Researcher: The target is an HTH araC/xylS-type domain-containing protein from Eubacteriales: MPREKEAYRDNLEALKSFLHGKYKDNRHLMTIKDVCEYLGRSFDYVQKHYNIDKKGISIETFARNLS

The starting antibody Fv, numbered sequentially along its heavy chain (HC) and light chain (LC), is: VH: QVQLQESGPGLVKPSETLSLTCTVSGGSSDFDSNNWGWIRQPPGKGLEWIGSIYYGGYTEYNPSLKSRVTISVDTSKNQFSLKMNSMTAADTAVYYCARDISSDDDDDGDSSPGGTAYWGQGTLVTVSS VL: QSALTQPPSVSGAPGQRVAISCTGSSANISAENNVHWYQQLPRTAPKLLIYGNSKRPSGVPDRFSGSQSGTSASLVITGLQPEDEADYFCQSEDSSLRARVFGTGTKVTVL

Computed backbone of the complex, before any changes:
Amino acid sequence: MPREKEAYRDNLEALKSFLHGKYKDNRHLMTIKDVCEYLGRSFDYVQKHYNIDKKGISIETFARNLS
Amino acid sequence: QVQLQESGPGLVKPSETLSLTCTVSGGSSDFDSNNWGWIRQPPGKGLEWIGSIYYGGYTEYNPSLKSRVTISVDTSKNQFSLKMNSMTAADTAVYYCARDISSDDDDDGDSSPGGTAYWGQGTLVTVSS
Amino acid sequence: QSALTQPPSVSGAPGQRVAISCTGSSANISAENNVHWYQQLPRTAPKLLIYGNSKRPSGVPDRFSGSQSGTSASLVITGLQPEDEADYFCQSEDSSLRARVFGTGTKVTVL
Repeated sequence: MPREKEAYRDNLEALKSFLHGKYKDNRHLMTIKDVCEYLGRSFDYVQKHYNIDKKGISIETFARNLS
Repeated sequence: QVQLQESGPGLVKPSETLSLTCTVSGGSSDFDSNNWGWIRQPPGKGLEWIGSIYYGGYTEYNPSLKSRVTISVDTSKNQFSLKMNSMTAADTAVYYCARDISSDDDDDGDSSPGGTAYWGQGTLVTVSS
Repeated sequence: QSALTQPPSVSGAPGQRVAISCTGSSANISAENNVHWYQQLPRTAPKLLIYGNSKRPSGVPDRFSGSQSGTSASLVITGLQPEDEADYFCQSEDSSLRARVFGTGTKVTVL
């Protein structure tokens, strides 16, 4: 598999595990707070680098941005 | 043009709780898409960030104040508020409410650089026994 | 708690250039965060002057410019005018504290 597909898959699985550990369900939507907690970064940092919509971001979109 | 106005008591006794409200008018209809904040300035001194409430209800607070500060929003009234417990003389300051830059404020439509674009006029809160 | 360091005062004659430094650490001024500048006229609220290191909001004259390099930022005022006499504050985000941090402030005096 291409290296970018492997990075995307690894990121997506990590995000699934994070949300499942926190919420105990299989949701695919992260709030800005979830993103800040996942990255260990402030709102200002996350907004500068990822510009997350007020409704949040899907783990698929965020995994792509991380890859 | 967005306008912010602080309201609340100007005099607070030591150990009591400060409660301030910021009323927002003349701005965007999407109150929940903006970041709101509180900043204070002791007379003759510099600015100190108290905390912010970001879109989606996420809050961050100055670590030195975090244990006694709460910021909240009432979107039905276009208001956000500051509650600060256990006031002391060291908390005497002008308190400002504020709004961060939005995409409407930037020529490129970019709000990611940050910055506090709008400030209320400030309200002096004196803590005196 | 921690503050960005600014000179307490700078001065210049009308028409001159003044520069205000804003010095931090790698935790609060770096390529990973932005510096903003505020002007505070006497007995008034602060006004956003520069954001995102170097961008000017609508209505701010181009004689105000900002820059960031290393762990420092600078505000430059060219063509200094009497109405520029004010306090100027820089502000960044401190990544170790996850908090917004203001500079100590600089009083600009127009001679």

Modeller: All structures and binding effects here are computed predictions, not experimental measurements.

Researcher: The first mutant combines HC Tyr55 to Phe, HC Ser112 to Trp and LC Glu93 to Thr. What do those residues touch, and what happens?

Modeller: HC Tyr55 lies against target Phe43, Ile52, Asp53 and Lys54, hydrogen bonding to Gln47 and the Ile52 backbone. HC Ser112 grazes target Gln47 and Lys48, while LC Glu93 hydrogen bonds to target Ser42 and touches Asp44. The mutant is a much poorer predicted binder. It has no reliable pose, and no single mutation can be blamed.

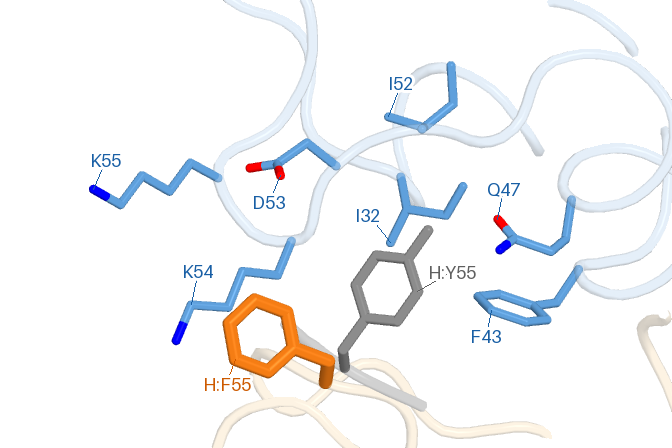
HC Tyr55 to Phe is overlaid on the earlier pose near target Phe43, Gln47 and Ile52, with the old side chain gray, the new one orange and target residues blue. Each close-up shows one of several predicted models, with close polar atoms joined by dashes; the text follows the consensus of the predictions, so the two can differ.

Researcher: What about HC Tyr54 to Asp alone?

Modeller: This CDR-H2 tyrosine rests against target Phe43. The mutation is predicted to weaken binding, and the pose becomes uncertain. A short, charged side chain is probably a poor partner for a phenyl ring.

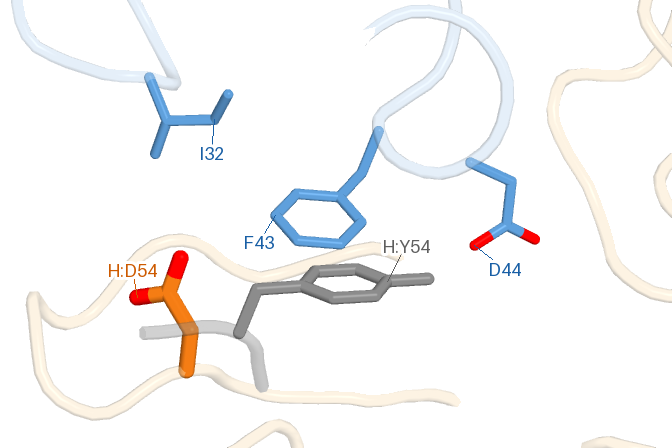
HC Tyr54 to Asp is overlaid on the earlier pose beside target Ile32, Phe43 and Asp44.

Researcher: And HC Asp32 to Arg, HC Tyr55 to Leu and LC Arg98 to Ser?

Modeller: HC Asp32 only brushes target Lys54, HC Tyr55 spans the patch between target Phe43 and Lys54, and LC Arg98 skims target Gly40, Arg41 and Ser42. This is a poorer predicted binder, with no dependable placement. Losing the ring at HC position 55 may contribute, but that mutation is not isolated here.

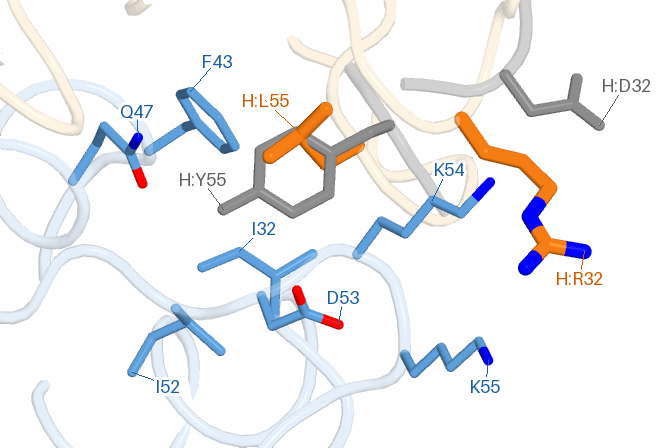
HC Tyr55 to Leu and HC Asp32 to Arg are overlaid on the earlier pose near target Phe43 and Lys54.

Researcher: How does HC Tyr55 to Phe fare with HC Ser112 to Ala and LC Asn33 to Tyr?

Modeller: HC Tyr55 has its hydrogen bonds to target Gln47 and Ile52. HC Ser112 and LC Asn33 both just reach target Lys48. Together the mutations are predicted to weaken binding, so the start remains the working design. The pose is too uncertain for contacts to explain why.

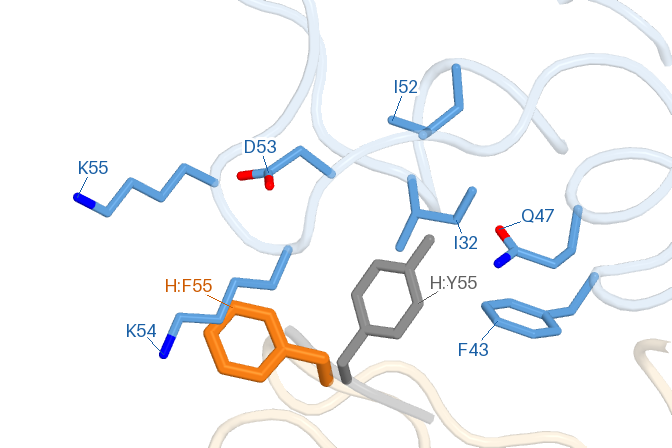
HC Tyr55 to Phe is overlaid on the earlier pose near target Gln47, Ile52 and Lys54.

Researcher: What does LC Arg98 to Asn do?

Modeller: This CDR-L3 arginine makes only glancing contact with target Gly40, Arg41 and Ser42. The mutant is a much better predicted binder and becomes the working design. LC Asn98 hydrogen bonds to the backbone of target Gly40 and Ser42 and nestles against Arg41 and Ser42. The pose shifts, bringing HC Pro113 onto target Asp44, Gln47 and Lys48. A compact amide plausibly suits this loop's exposed backbone, and removing a positive charge near target Arg41 may also help.

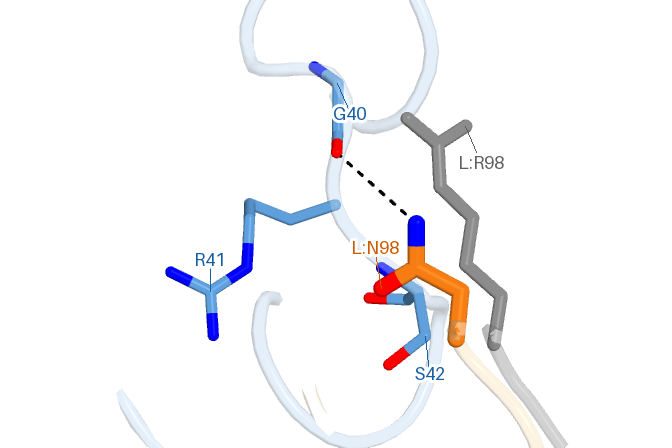
LC Arg98 to Asn is shown beside target Gly40, Arg41 and Ser42.

Researcher: From there, what about HC Tyr54 to Phe with HC Glu60 to Trp?

Modeller: Both contact target Phe43, and HC Glu60 also hydrogen bonds to its backbone and touches target Ser42. The pair is predicted to weaken binding greatly. HC Phe54 still meets target Phe43, while HC Trp60 lies on target Ser42 and Asp44 without the backbone bond. HC Tyr55 loses its bond to target Gln47, and LC Asn98 loses target Gly40 and Arg41. The bulky tryptophan is the likelier cause, though the two effects cannot be separated.

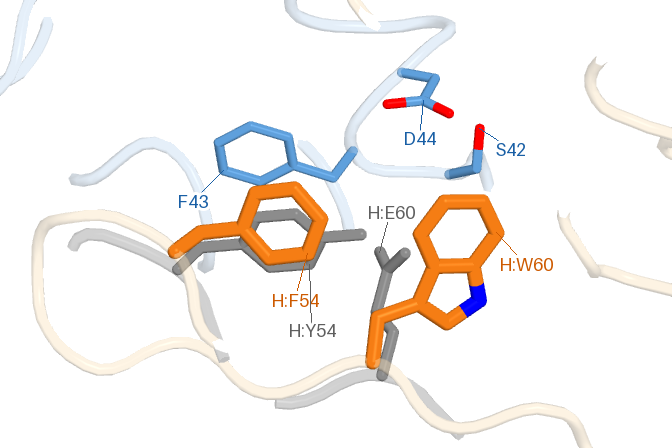
HC Glu60 to Trp and HC Tyr54 to Phe are shown with target Ser42, Phe43 and Asp44.

Researcher: Next is HC Tyr55 to Phe with LC Ser96 to Gly.

Modeller: HC Tyr55 now sits against target Ile32, Phe43 and Lys54, still bonding to Gln47 and Ile52. LC Ser96 has no lasting target contact. The result is a better predicted binder, and both mutations join the working design. HC Phe55 contacts target Ile32, Phe43, Asp53 and Lys54, while LC Gly96 stays unengaged. The hydroxyl appears dispensable in this setting, but either mutation could supply the gain.

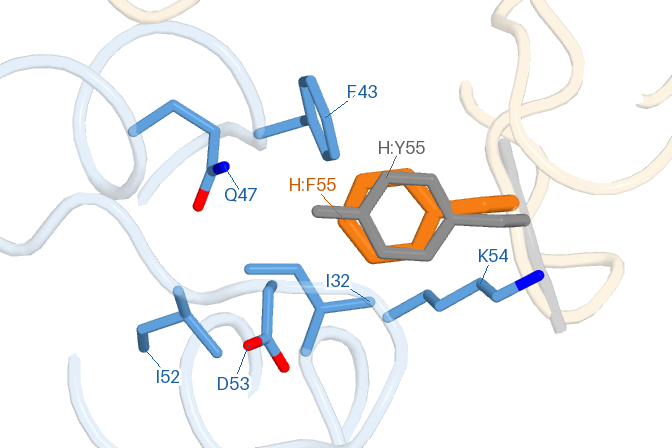
HC Tyr55 to Phe is shown among target Ile32, Phe43, Asp53 and Lys54.

Researcher: And HC Ser33 to Ala?

Modeller: This CDR-H1 serine hydrogen bonds to target Lys54. Predicted binding is essentially unchanged, and the working design keeps serine. Alanine still leans on the lysine, suggesting that the hydrogen bond adds little.

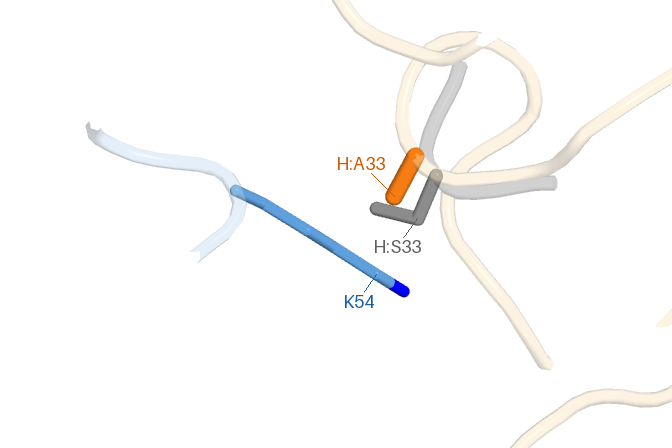
HC Ser33 to Ala is shown beside target Lys54.

Researcher: What happens with HC Tyr54 to Phe, HC Ser112 to Asn and LC Arg100 to Gly?

Modeller: HC Tyr54 contacts target Phe43, HC Ser112 grazes target Gln47, Lys48 and Asn51, and LC Arg100 forms a salt bridge with target Asp44. This mutant is a far poorer predicted binder and cannot be placed reliably. Glycine cannot balance the aspartate's charge, which is a plausible cause, though the other mutations may share the blame.

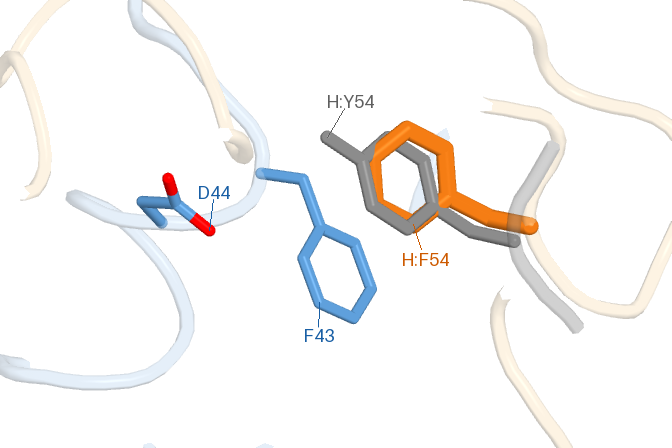
HC Tyr54 to Phe is overlaid on the earlier pose beside target Phe43 and Asp44.

Researcher: What about LC Asn98 to Ile?

Modeller: The asparagine bonds to the backbone of target Gly40 and Ser42 and touches Arg41. Replacing it is predicted to weaken binding sharply, leaving no trustworthy pose. Isoleucine's side chain cannot make those hydrogen bonds, which this working design seems to rely on.

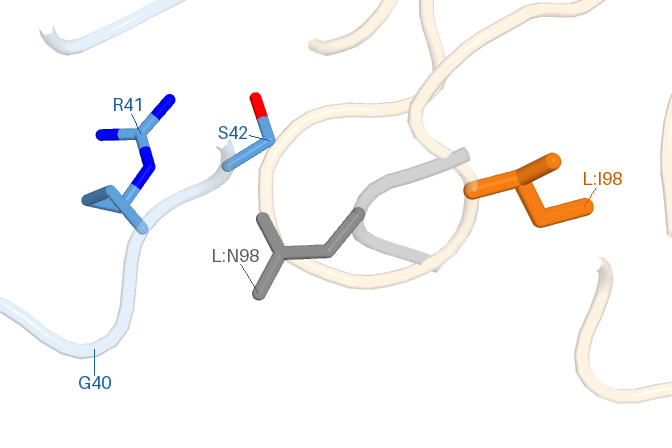
LC Asn98 to Ile is overlaid on the earlier pose near target Gly40, Arg41 and Ser42.

Researcher: And HC Glu60 to Gly with LC Glu93 to Asp?

Modeller: Both glutamates touch target Ser42. HC Glu60 bonds to the backbone of target Phe43, while LC Glu93 bonds to target Ser42 and touches Asp44. The combination is a much poorer predicted binder. HC Gly60 makes no stable contact, and LC Asp93 keeps its hydrogen bond but puts its negative charge close to target Asp44. The lost backbone bond and the repulsion could each contribute.

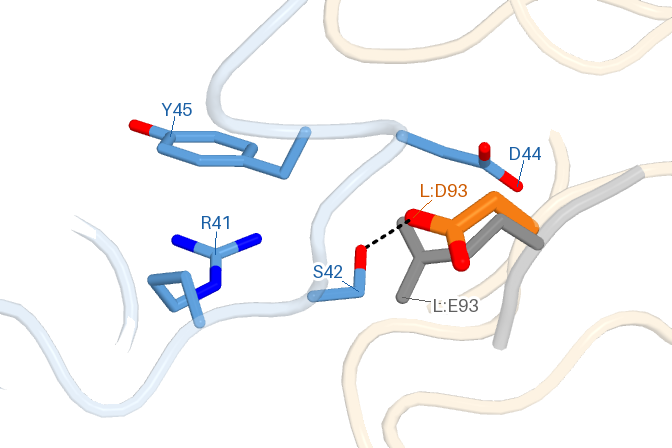
LC Glu93 to Asp is shown with target Arg41, Ser42, Asp44 and Tyr45.

Researcher: How about HC Tyr58 to Asn?

Modeller: This CDR-H2 ring covers target Lys33, Cys36 and Phe43. The mutation is predicted to weaken binding substantially, and no clear pose emerges. Asparagine is probably too small and polar to cover that helical surface.

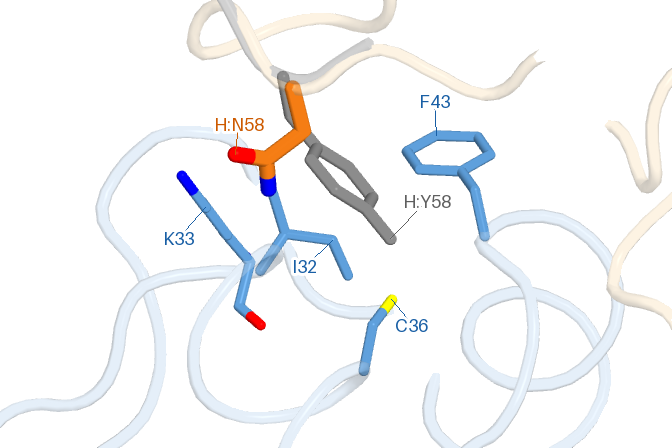
HC Tyr58 to Asn is overlaid on the earlier pose near target Lys33, Cys36 and Phe43.

Researcher: What does HC Phe55 to Leu do alone?

Modeller: The phenylalanine fits against target Ile32, Phe43 and Lys54. Leucine gives a far poorer predicted binder and finds no consistent target contact. Being hydrophobic is apparently not enough here, and the ring's reach and flat face probably matter.

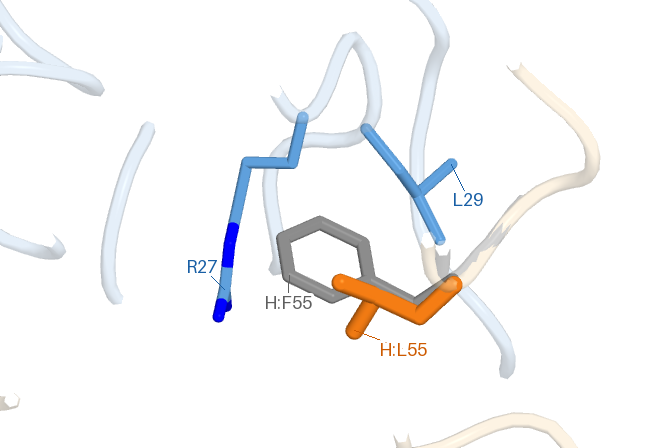
HC Phe55 to Leu is shown with the old binder overlaid on the new pose, near target Arg27 and Leu29.

Researcher: And HC Phe55 to Leu together with HC Asn35 to Gln?

Modeller: HC Asn35 touches target Phe43, as does HC Phe55, which also reaches target Ile32 and Lys54. These mutations are predicted to weaken binding greatly, with the pose unresolved. Leucine alone already causes a large predicted loss, so this says little about glutamine.

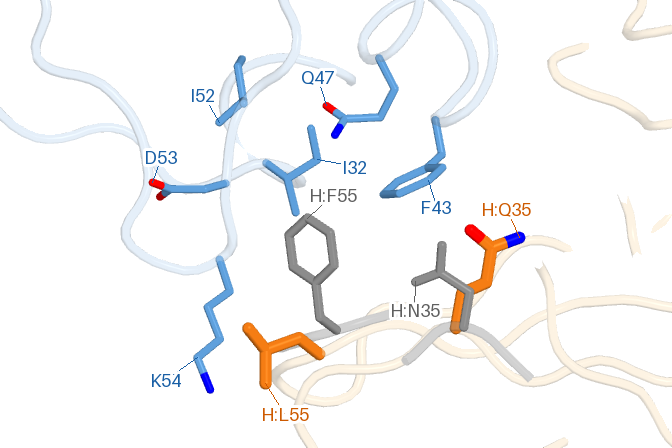
HC Phe55 to Leu and HC Asn35 to Gln are overlaid on the earlier pose near target Ile32, Phe43 and Lys54.

Researcher: What about HC Ser33 to Asp, HC Gly57 to Glu and LC Asn98 to Ile?

Modeller: HC Ser33 bonds to target Lys54, HC Gly57 has no regular target partner, and LC Asn98 holds the backbone of target Gly40 and Ser42. The set is predicted to strengthen binding, and all three enter the working design. HC Asp33 forms a salt bridge with target Lys54, and HC Asp32 takes over from HC Asp30 in bridging that lysine too. HC Glu57 makes no lasting contact, and LC Ile98 simply rests on target Ser42. LC Glu32 gains a salt bridge to target Arg41, although HC Asp100 approaches the like-charged target Asp44. The new charge pairs may offset the lost backbone bonds, which would explain why isoleucine is tolerated here but not alone.

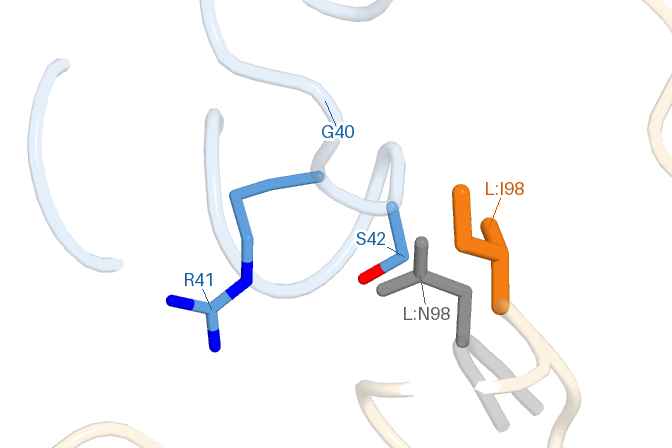
LC Asn98 to Ile is shown beside target Gly40, Arg41 and Ser42.

Researcher: How do HC Phe55 to Arg, HC Pro113 to Val and LC Ile98 to Leu fare?

Modeller: HC Phe55 contacts target Ile32, Phe43 and Lys54, HC Pro113 lies on target Asp44, Gln47 and Lys48, and LC Ile98 touches target Ser42. The mutant is a poorer predicted binder. HC Arg55 keeps target Phe43 and bonds to the Ile52 and Asp53 backbone, HC Val113 disengages, and LC Leu98 moves to target Arg41. LC Glu93 settles against target Ser42 and Asp44, but HC Asp32 loses its salt bridge. The new contacts probably fail to repay that loss and the reduced heavy-chain packing.

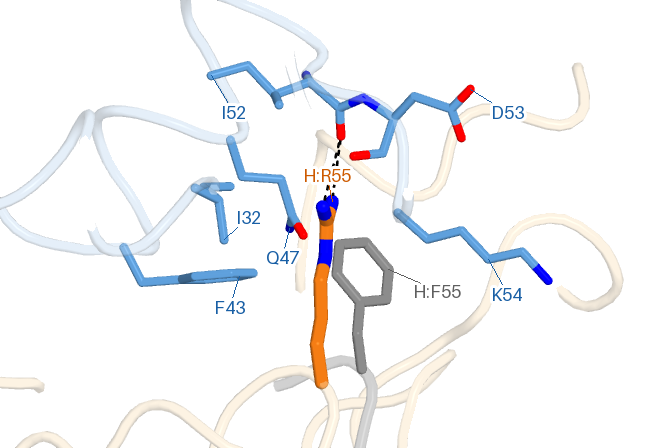
HC Phe55 to Arg is shown with target Phe43, Ile52, Asp53 and Lys54.

Researcher: And HC Asn35 to Ile?

Modeller: The asparagine sits against target Phe43. This mutation is predicted to weaken binding, so it is left out. Isoleucine keeps that contact and HC Ser112 meets target Gln47, but HC Asp32 loses its bridge to target Lys54 and HC Pro113 slips off target Asp44. LC Glu93 replaces HC Asp100 as the acid crowding that aspartate. The branched side chain may be disturbing the wider fit.

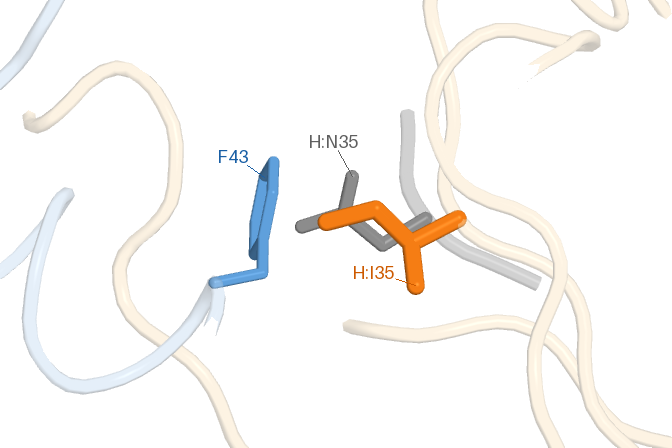
HC Asn35 to Ile is shown beside target Phe43.

Researcher: Which design is best overall?

Modeller: It is the working design, a much better predicted binder than the start, with a confidently modelled interface. It carries HC Ser33 to Asp, HC Tyr55 to Phe, HC Gly57 to Glu, LC Ser96 to Gly and LC Arg98 to Ile.

Its sequence is: VH: QVQLQESGPGLVKPSETLSLTCTVSGGSSDFDDNNWGWIRQPPGKGLEWIGSIYFGEYTEYNPSLKSRVTISVDTSKNQFSLKMNSMTAADTAVYYCARDISSDDDDDGDSSPGGTAYWGQGTLVTVSS VL: QSALTQPPSVSGAPGQRVAISCTGSSANISAENNVHWYQQLPRTAPKLLIYGNSKRPSGVPDRFSGSQSGTSASLVITGLQPEDEADYFCQSEDSGLIARVFGTGTKVTVL

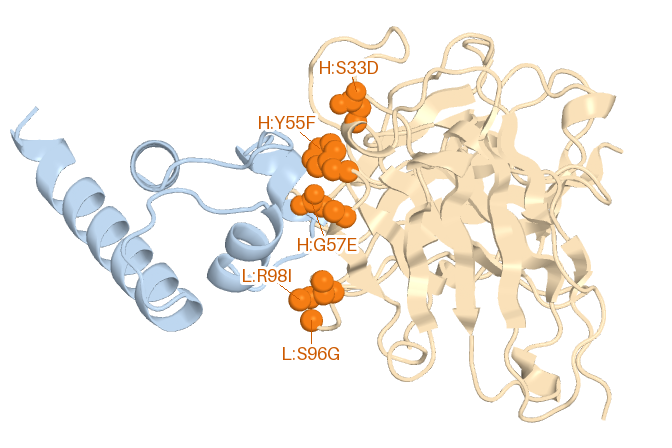
The final complex shows the target in pale blue and the binder in pale orange, with side chains that differ from the start as orange spheres.

Researcher: What does this target want from a binder?

Modeller: The predictions favor aromatic rings at HC positions 54, 55 and 58 around target Phe43, with HC Asn35 alongside and HC Glu60 bonding to its backbone. They favor complementary charges: acids at HC positions 32 and 33 for target Lys54, LC Glu32 for target Arg41, and LC Arg100 for target Asp44. The best model also has HC Pro113 against the target helix and LC Glu93 bonding to target Ser42, though many of these preferences rest on combined mutations or contacts alone. At LC position 98, asparagine gives the clearest single gain, while isoleucine is favored only with accompanying mutations. The predictions argue against replacing the rings with smaller side chains or putting isoleucine at HC position 35 and, less certainly, against removing HC Glu60 or LC Arg100.